The binder covered a largely hydrophobic surface on a Fido domain-containing protein from Anoxybacillus vitaminiphilus, spanning the N-terminal helix, an exposed strand edge and an adjacent pocket. The starting design was an 81-residue minibinder.

Target sequence: MLDHLLRFLHPLRDGNCRPFLLFERMEYISKQLKAKIIIDIDVGYSENEGYTIRKFMLDEDEQFENRYKQAALIICKELFQKLPEKIEFYSLLNGTCRVVTIAEQDYKQALQTMSWKNSFFLKQKFLVV

Starting binder: MSEKLEKALKIFIEALIQARKDVEKSDYYKIDKNARIYLKKDENGNYLVPEFDIGSLLKNKELKKLYKEALEELKKYILEN

Backbone model:
């Protein structure tokens, strides 16, 4: 795990990689969702005309990745007025990266899923960090 | 790699491991023994979405302090060239 984490952080030192977020706690209160959403964004960096966000995890966990994506898209749209082009999920145990490309439909689906009227949110398993 | 950086990397990993253990005891939502999950409301009536913030999930105050210090050291490593 330690060697994987170091290998993930080292490329961020490149002068062409200009992170604008490093280990930031983000929160947003949505009146539409009647919810306070809180996430960590471990890295946010600009790429071309967009940006990418990164989340470090212990292991690969698709259910966590999907839940994180939904919360992150809502927060990013509200705080940055623009969705990230992709979310990078790094596994410290596996030393792997899973890249999720973002489209506008993903934001609409995140709003629908996060709605309290959709009982799916209240029935989801807790799969932790 | 410096000794400070190595320590910061280890504390970051330990914080993630411990946050996974602590989430079951979190005040952000209550786990019903009948396999139902309740969202906790804040003081203004807003539902708290499942917590993805390591700093808030950690119960051990000493580890929480070490985690914040480790994050600053990792930022220094990234921003230093």
């Amino acid at each position: 795990m330690l060697d994987h984490l170091l290998r993930f952080l080292h490329p961020l030192r490149d002068g062409n990689c200009r992170p604008f977020l490093l280990f930031e706690r983000m929160e947003y209160i949505s009146k539409q969702l009647k919810a306070k959403i809180i996430i960590d964004i471990d890295v946010g960096y600009s790429e071309n005309e967009g940006y990418t966000i990164r989340k470090f995890m212990l292991d690969e966990d698709e259910q966590f990745e999907n839940r994180y994506k939904q919360a992150a898209l809502i927060i990013c749209k509200e705080l940055f007025q623009k969705l990230p082009e992709k979310i990078e999920f790094y596994s410290l145990l596996n030393g792997t990266c899973r890249v999720v490309t973002i489209a506008e439909q993903d934001y609409k689906q995140a709003l629908q899923t996060m709605s309290w009227k959709n009982s799916f949110f209240l029935k989801q398993k807790f799969l932790v960090v | 790699m410096s000794e400070k950086l190595e320590k910061a990397l280890k504390i970051f990993i330990e914080a993630l491991i411990q946050a996974r253990k602590d989430v079951e005891k979190s005040d952000y939502y209550k786990i019903d023994k009948n396999a139902r999950i309740y969202l906790k409301k804040d003081e203004n009536g807003n539902y708290l979405v499942p917590e993805f913030d390591i700093g808030s999930l950690l119960k051990n105050k000493e580890l929480k302090k070490l985690y914040k210090e480790a994050l600053e050291e990792l930022k220094k490593y990234i921003l230093e060239n």

The binder's first helix lay against target L2, L5 and L58, and its second against target L9, L12, L22 and F23. Its second strand paired with the target strand around K36, and the following loop reached toward target I39 and D40. All structures and binding effects here were computed and may be mistaken. Each candidate carried two swaps in the current lead, initially the starting design, and was compared with it.

## Candidate 1: E51D and I78D

E51D with I78D was predicted to strongly destabilize the complex, and no reliable binding pose emerged. Binder E51 had made no consistent contact, whereas I78, in the second helix, had rested against target L12 and L22. A charge among those leucines was the likelier cause, although neither swap was tested alone.

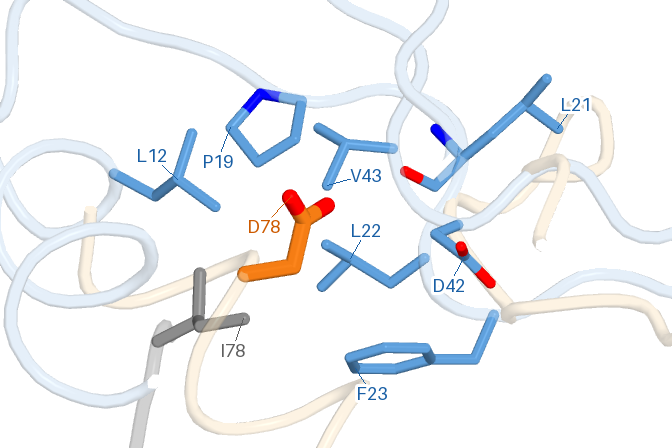
I78D is overlaid on the earlier pose near target L12, L22 and F23, with the old side chain gray, the new one orange and target residues blue. Here and below, any dashes link polar atoms that lie close in one sampled model; the text goes by what most predictions agree on, which may be fewer bonds.

## Candidate 2: L16I and I78E

Combining L16I with I78E was predicted to be highly deleterious, again leaving the pose undefined. L16I was a conservative change in the first helix, facing target L58. The repeated result with an acid at binder position 78 suggested that this hydrophobic site tolerated negative charge poorly.

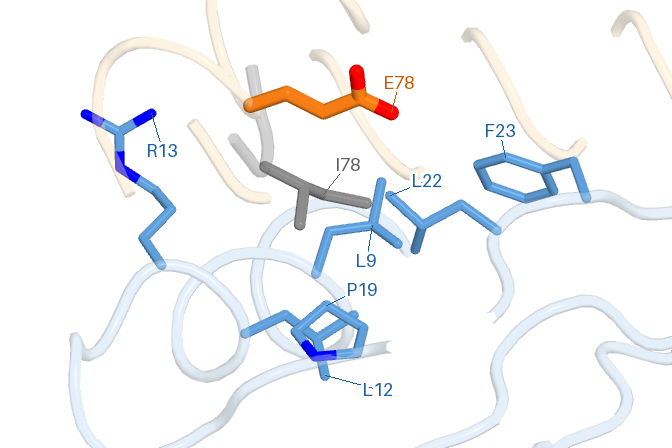
I78E is overlaid on the earlier pose near target L9, L12, L22 and F23.

## Candidate 3: K10Y and I54K

K10Y and I54K together were predicted to be neutral. Binder Y10 only grazed target L2, which the lysine had contacted. In the loop, K54 formed a salt bridge with target D40 but approached the like charge of target R25, and backbone hydrogen bonds between the chains were lost. These effects may have cancelled.

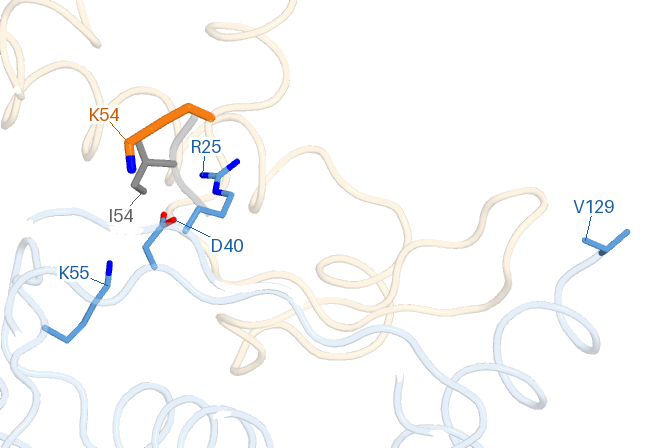
I54K is shown with target R25, D40 and K55.

## Candidate 4: F12R and I78V

For F12R with I78V, the prediction was a large destabilization. Binder F12 had nestled among target L5, F23 and F56, whereas arginine left both aromatic rings and formed a salt bridge with target D42. The pose shifted and strand pairing was reduced. Binder V78 kept the isoleucine's leucine partners, so losing the ring at position 12 seemed the likelier cause.

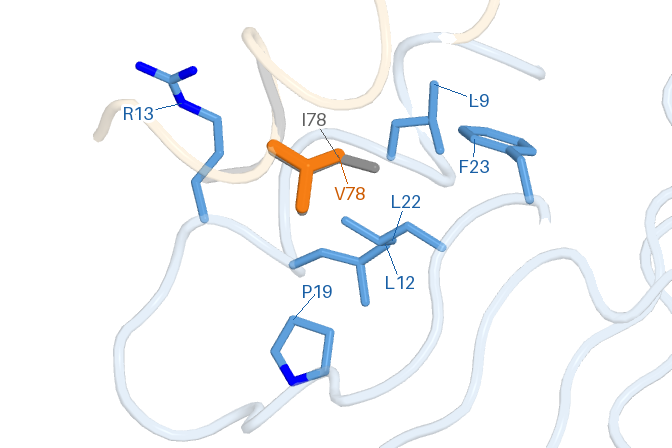
I78V is shown with target L9, L12, P19 and L22.

## Candidate 5: D53E and Y77W

D53E plus Y77W was predicted to leave stability about the same. The longer binder E53 kept the salt bridge to target R25 and extended to target I39 and D40. Binder W77 covered the same face of the target's N-terminal helix as tyrosine, but lacked its hydrogen bond to target H10.

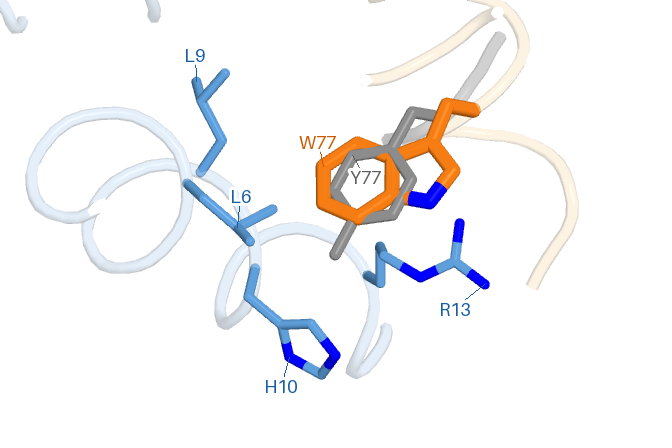
Y77W is shown with target L6, L9, H10 and R13.

## Candidate 6: E6I and R20D

The predicted effect of E6I and R20D was neutral. Binder position 6 remained marginal to target L2. Binder D20 stayed against target L58 but lost the arginine's salt bridge to target D59, suggesting that this charge pair was not essential.

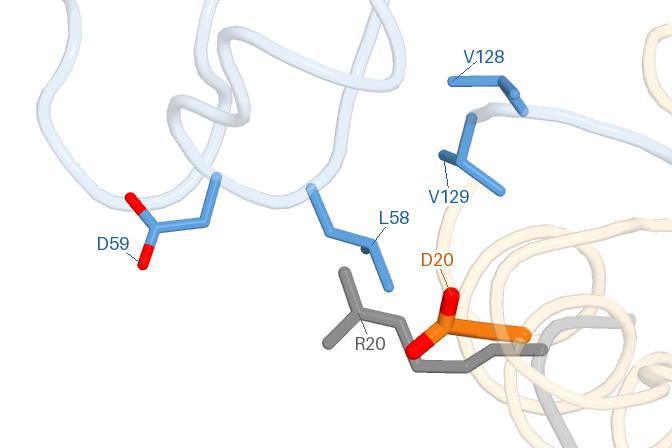
R20D is shown with target L58 and D59.

## Candidate 7: E51V and D53E

E51V with D53E was predicted to stabilize the complex, and both swaps entered the current lead. Unlike the glutamate it replaced, binder V51 lay against target I38, and its branched side chain suited a strand. Binder E53 again reached target I39 and D40 while pairing with R25. The backbone bond to target K36 moved from binder Y47 to L48. Because D53E had been part of a neutral pair earlier, valine plausibly drove the gain, though it was not isolated.

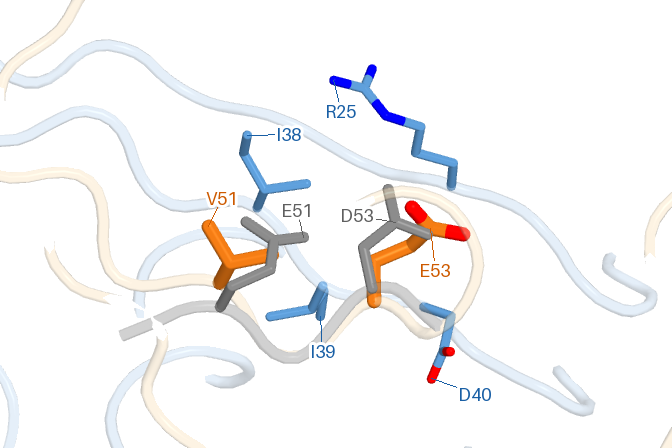
D53E and E51V are shown with target R25, I38, I39 and D40.

## Candidate 8: N46Y and V49I

N46Y and V49I, both in the second strand, were predicted to be neutral. Binder Y46 spread over target I29 and K34 to K36, where asparagine had made little contact. Binder I49 turned from target K36 and I38 toward A35 and I37. The backbone pairing also rearranged, so new contacts may simply have replaced old ones.

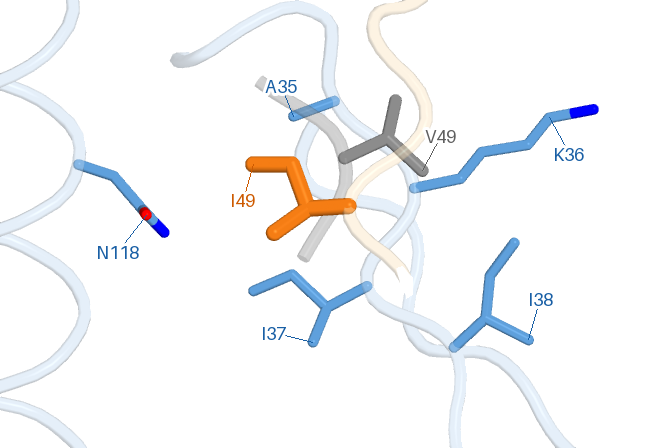
V49I is shown with target A35, K36, I37 and I38.

## Candidate 9: L79Y and E80D

No appreciable change in stability was predicted for L79Y with E80D. Near the binder's C-terminus, Y79 kept the leucine's contact with target L22 and added hydrogen bonds to target R18 and P19. Neither acid at position 80 engaged the target consistently. The added bonds, perhaps exposed to water, brought no evident benefit.

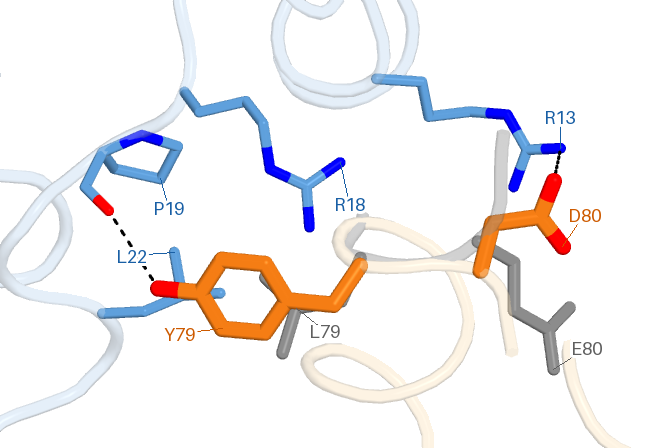
L79Y and E80D are shown with target R13, R18, P19 and L22.

## Candidate 10: D32E and F52E

D32E combined with F52E was predicted to be deleterious. Binder F52 had filled the pocket formed by target I39, F64, R67, Y68 and A71, but glutamate made no lasting contact and the pose shifted. Binder E32, in another loop, also lost the aspartate's salt bridges to target R67 and K117. A charged side chain probably suited the pocket poorly, but both losses could have contributed.

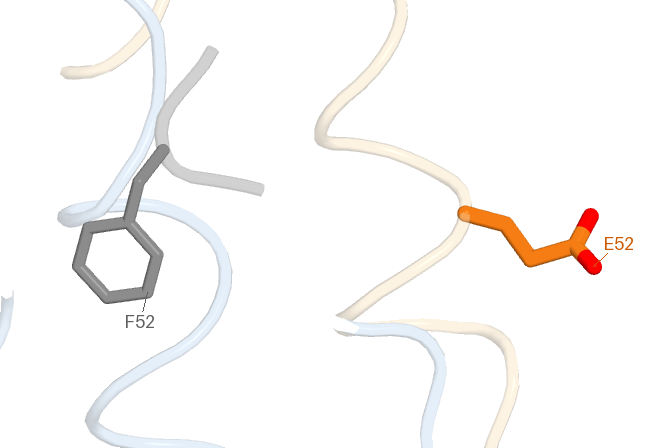
F52E is shown with the old binder overlaid on the new pose and no target residue near enough to draw.

## Candidate 11: I13F and N81E

The I13F and N81E pair was predicted to be neutral. In the first helix, binder F13 exchanged target L2 and L5 for L58, L92 and L93, trading one hydrophobic patch for another. The terminal binder E81 gained a salt bridge to target R13, while binder R36 lost one to target D59.

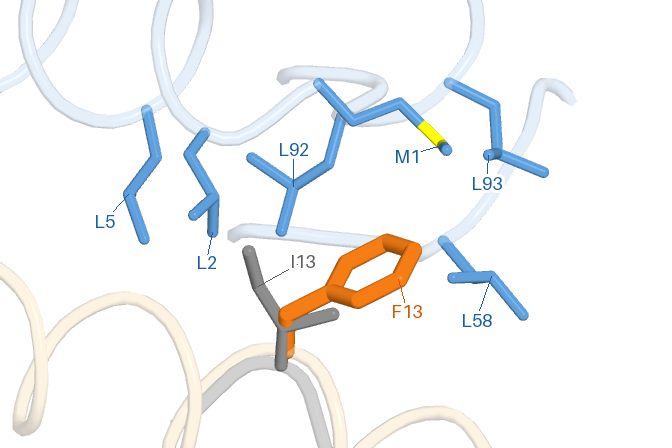
I13F is shown with target M1, L2, L5, L58, L92 and L93.

## Candidate 12: M1W and L16M

Introducing M1W and L16M was predicted neither to stabilize nor to destabilize the complex. Binder position 1 moved from target L2 to L6. The flexible binder M16 retained target M57 and L58 and reached F56, L92 and V129. Losses at binder loop positions 31, 32 and 34 may have offset this broader contact.

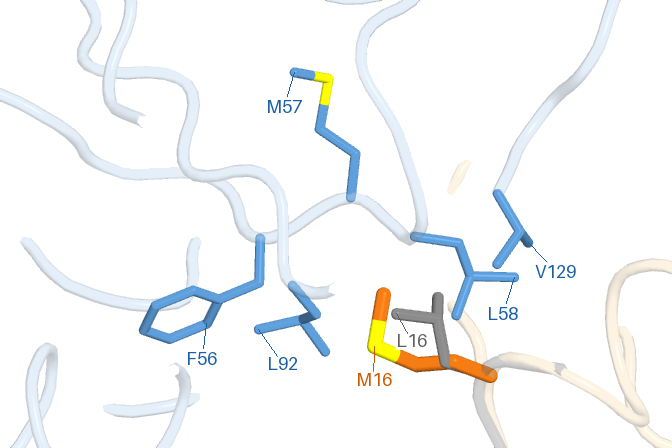
L16M is shown with target F56, M57, L58, L92 and V129.

## Candidate 13: L48M and Y67L

L48M with Y67L was predicted to destabilize the complex. Binder L48 had bonded to the backbone of target K36 and touched target N118 and F121. Methionine kept none of this, and its strand neighbours also lost contacts. Binder Y67, in the second helix, had only brushed target D40 and leucine did not reach it, so a loosened strand was the more apparent explanation.

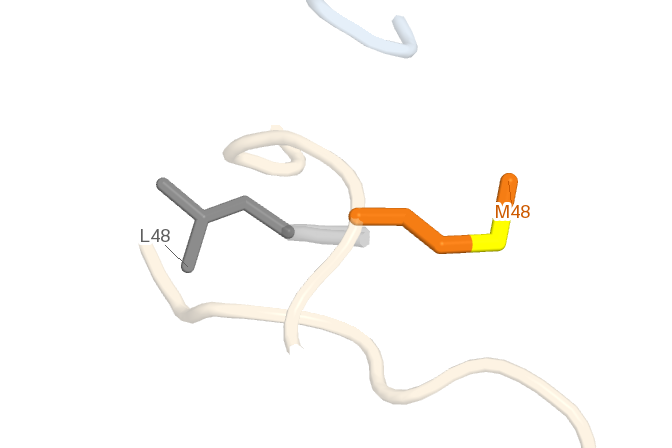
L48M is shown with the old binder overlaid on the new pose and no target residue near enough to draw.

## Candidate 14: K10V and N34S

A deleterious effect was predicted for K10V with N34S. Both smaller side chains made only glancing contact, binder V10 with target L2 and binder S34 with target Q63, F64 and R67. Binder Y47 also lost its hold on target K34 and A35. These modest changes did not clearly explain the result.

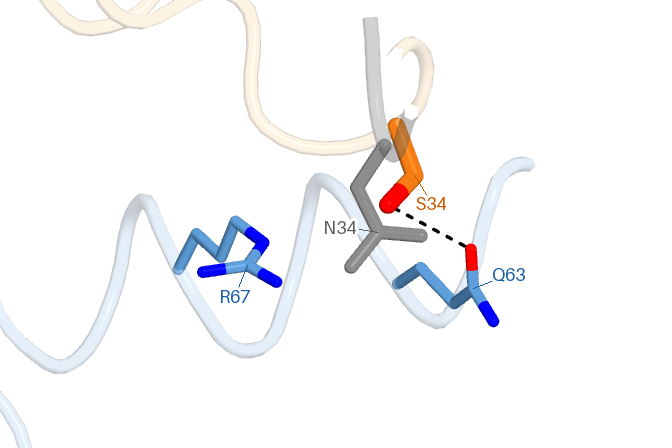
N34S is shown with target Q63 and R67.

## Candidate 15: K33R and R36K

K33R and R36K were predicted to be neutral. Both conserved a positive charge. Binder position 33 remained clear of the target, while position 36, in the first strand, switched its salt bridge from target D59 to D61.

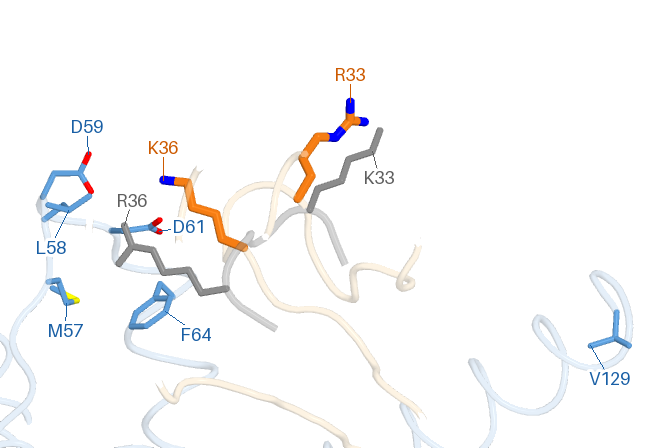
R36K and K33R are shown with target D59, D61 and F64.

## Candidate 16: V49I and P50S

V49I with P50S was predicted to be beneficial, and both swaps joined the current lead. Binder P50 had touched target I37 and bonded to the backbone of I38, whereas S50 bonded to the backbones of both K36 and I38. Serine has the backbone NH that proline lacks, which probably improved strand pairing. Binder I49 kept contact with target K36 but not I38. V49I had appeared in a neutral pair, pointing to serine without isolating it.

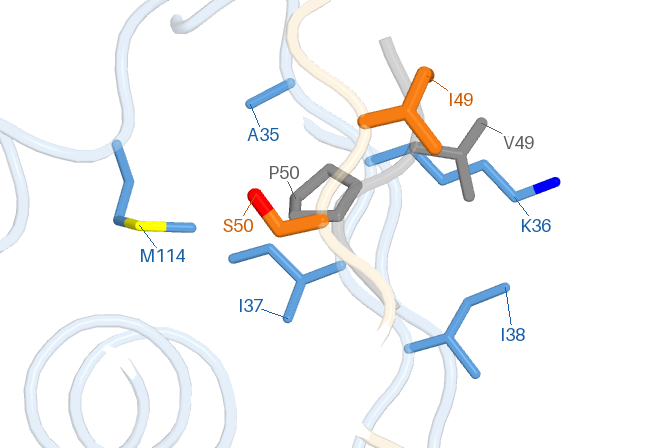
P50S and V49I are shown with target K36, I37 and I38.

## Candidate 17: E53I and L71Q

E53I together with L71Q was predicted to destabilize the complex severely. Binder I53 still touched target I38 to D40, but lost the salt bridge to R25 and the backbone bond to I38, and the strand pairing slipped. Binder Q71 remained against target F23, placing a polar amide on a hydrophobic patch. Either swap could have been costly.

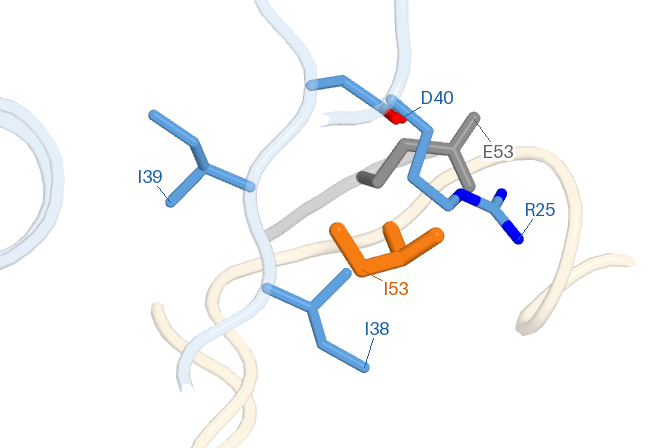
E53I is shown with target R25, I38, I39 and D40.

## Candidate 18: L16M and E53D

The combination of L16M and E53D was predicted to be deleterious. Binder M16 again broadened its hydrophobic contacts, as it had in a neutral candidate. Binder D53 kept the salt bridge to target R25 but lost the backbone bond to I38, and the pose and strand pairing shifted. This suggested that glutamate's length mattered in this lead, in addition to its charge.

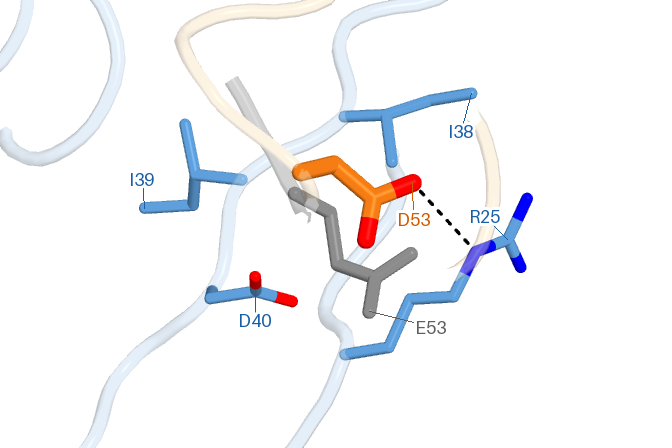
E53D is shown with target R25, I38, I39 and D40.

## Candidate 19: R20E and F52G

R20E plus F52G was predicted to destabilize the complex. Binder G52 vacated the pocket and made only a backbone hydrogen bond to target K55, while binder E20 lost both target L58 and D59. An acid at position 20 had been tolerated earlier, so the empty pocket was the likelier cause, although that aspartate had kept its contact with L58.

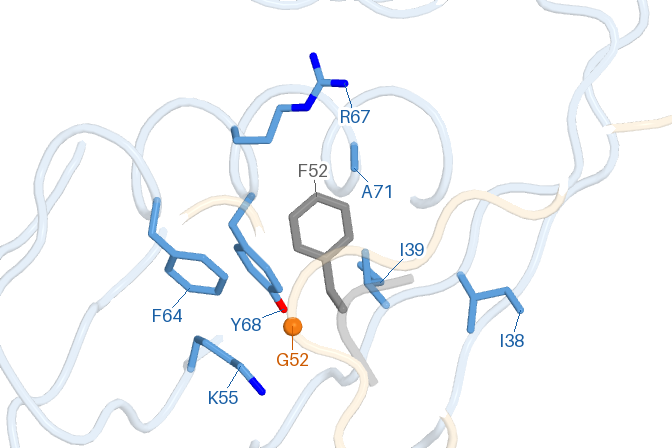
F52G is shown with target I39, K55, F64, R67, Y68 and A71.

## Final design and target preferences

Candidate 16 was the best design overall. It carried V49I, P50S, E51V and D53E, had a confidently modelled interface, and was predicted to form a much more stable complex than the starting design.

Final binder: MSEKLEKALKIFIEALIQARKDVEKSDYYKIDKNARIYLKKDENGNYLISVFEIGSLLKNKELKKLYKEALEELKKYILEN

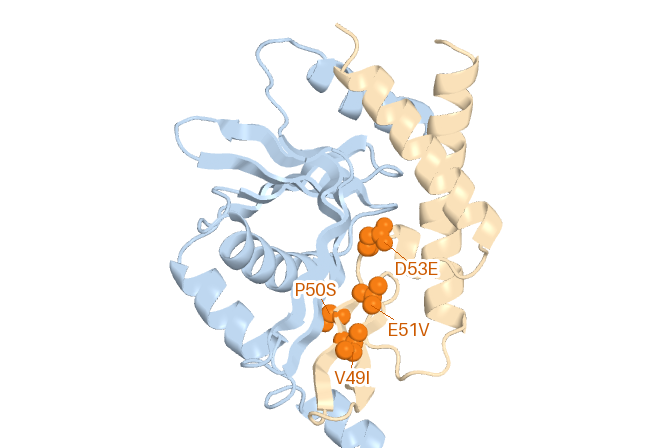
The final complex is shown with the target pale blue, the binder pale orange and the side chains changed from the start as orange spheres.

Because swaps came in pairs, preferences at single positions were inferred. The predictions favored a binder strand paired along target K34 to I38, with leucine at position 48, a backbone hydrogen-bond donor at 50 and a branched hydrophobic side chain at 51. In the following loop they favored phenylalanine at 52, filling the pocket by target F64 and Y68, and glutamate at 53, paired with target R25. On the helices they favored an aromatic ring at 12 and hydrophobic side chains at 71 and 78, facing the patch around target L22 and F23.

Extra contacts at the binder's termini brought no predicted gain. The changes to avoid, on these predictions, were charges at binder positions 12, 52 and 78, an emptied pocket at 52, a shorter or uncharged side chain at 53, and swaps that pulled the paired strand away from the target.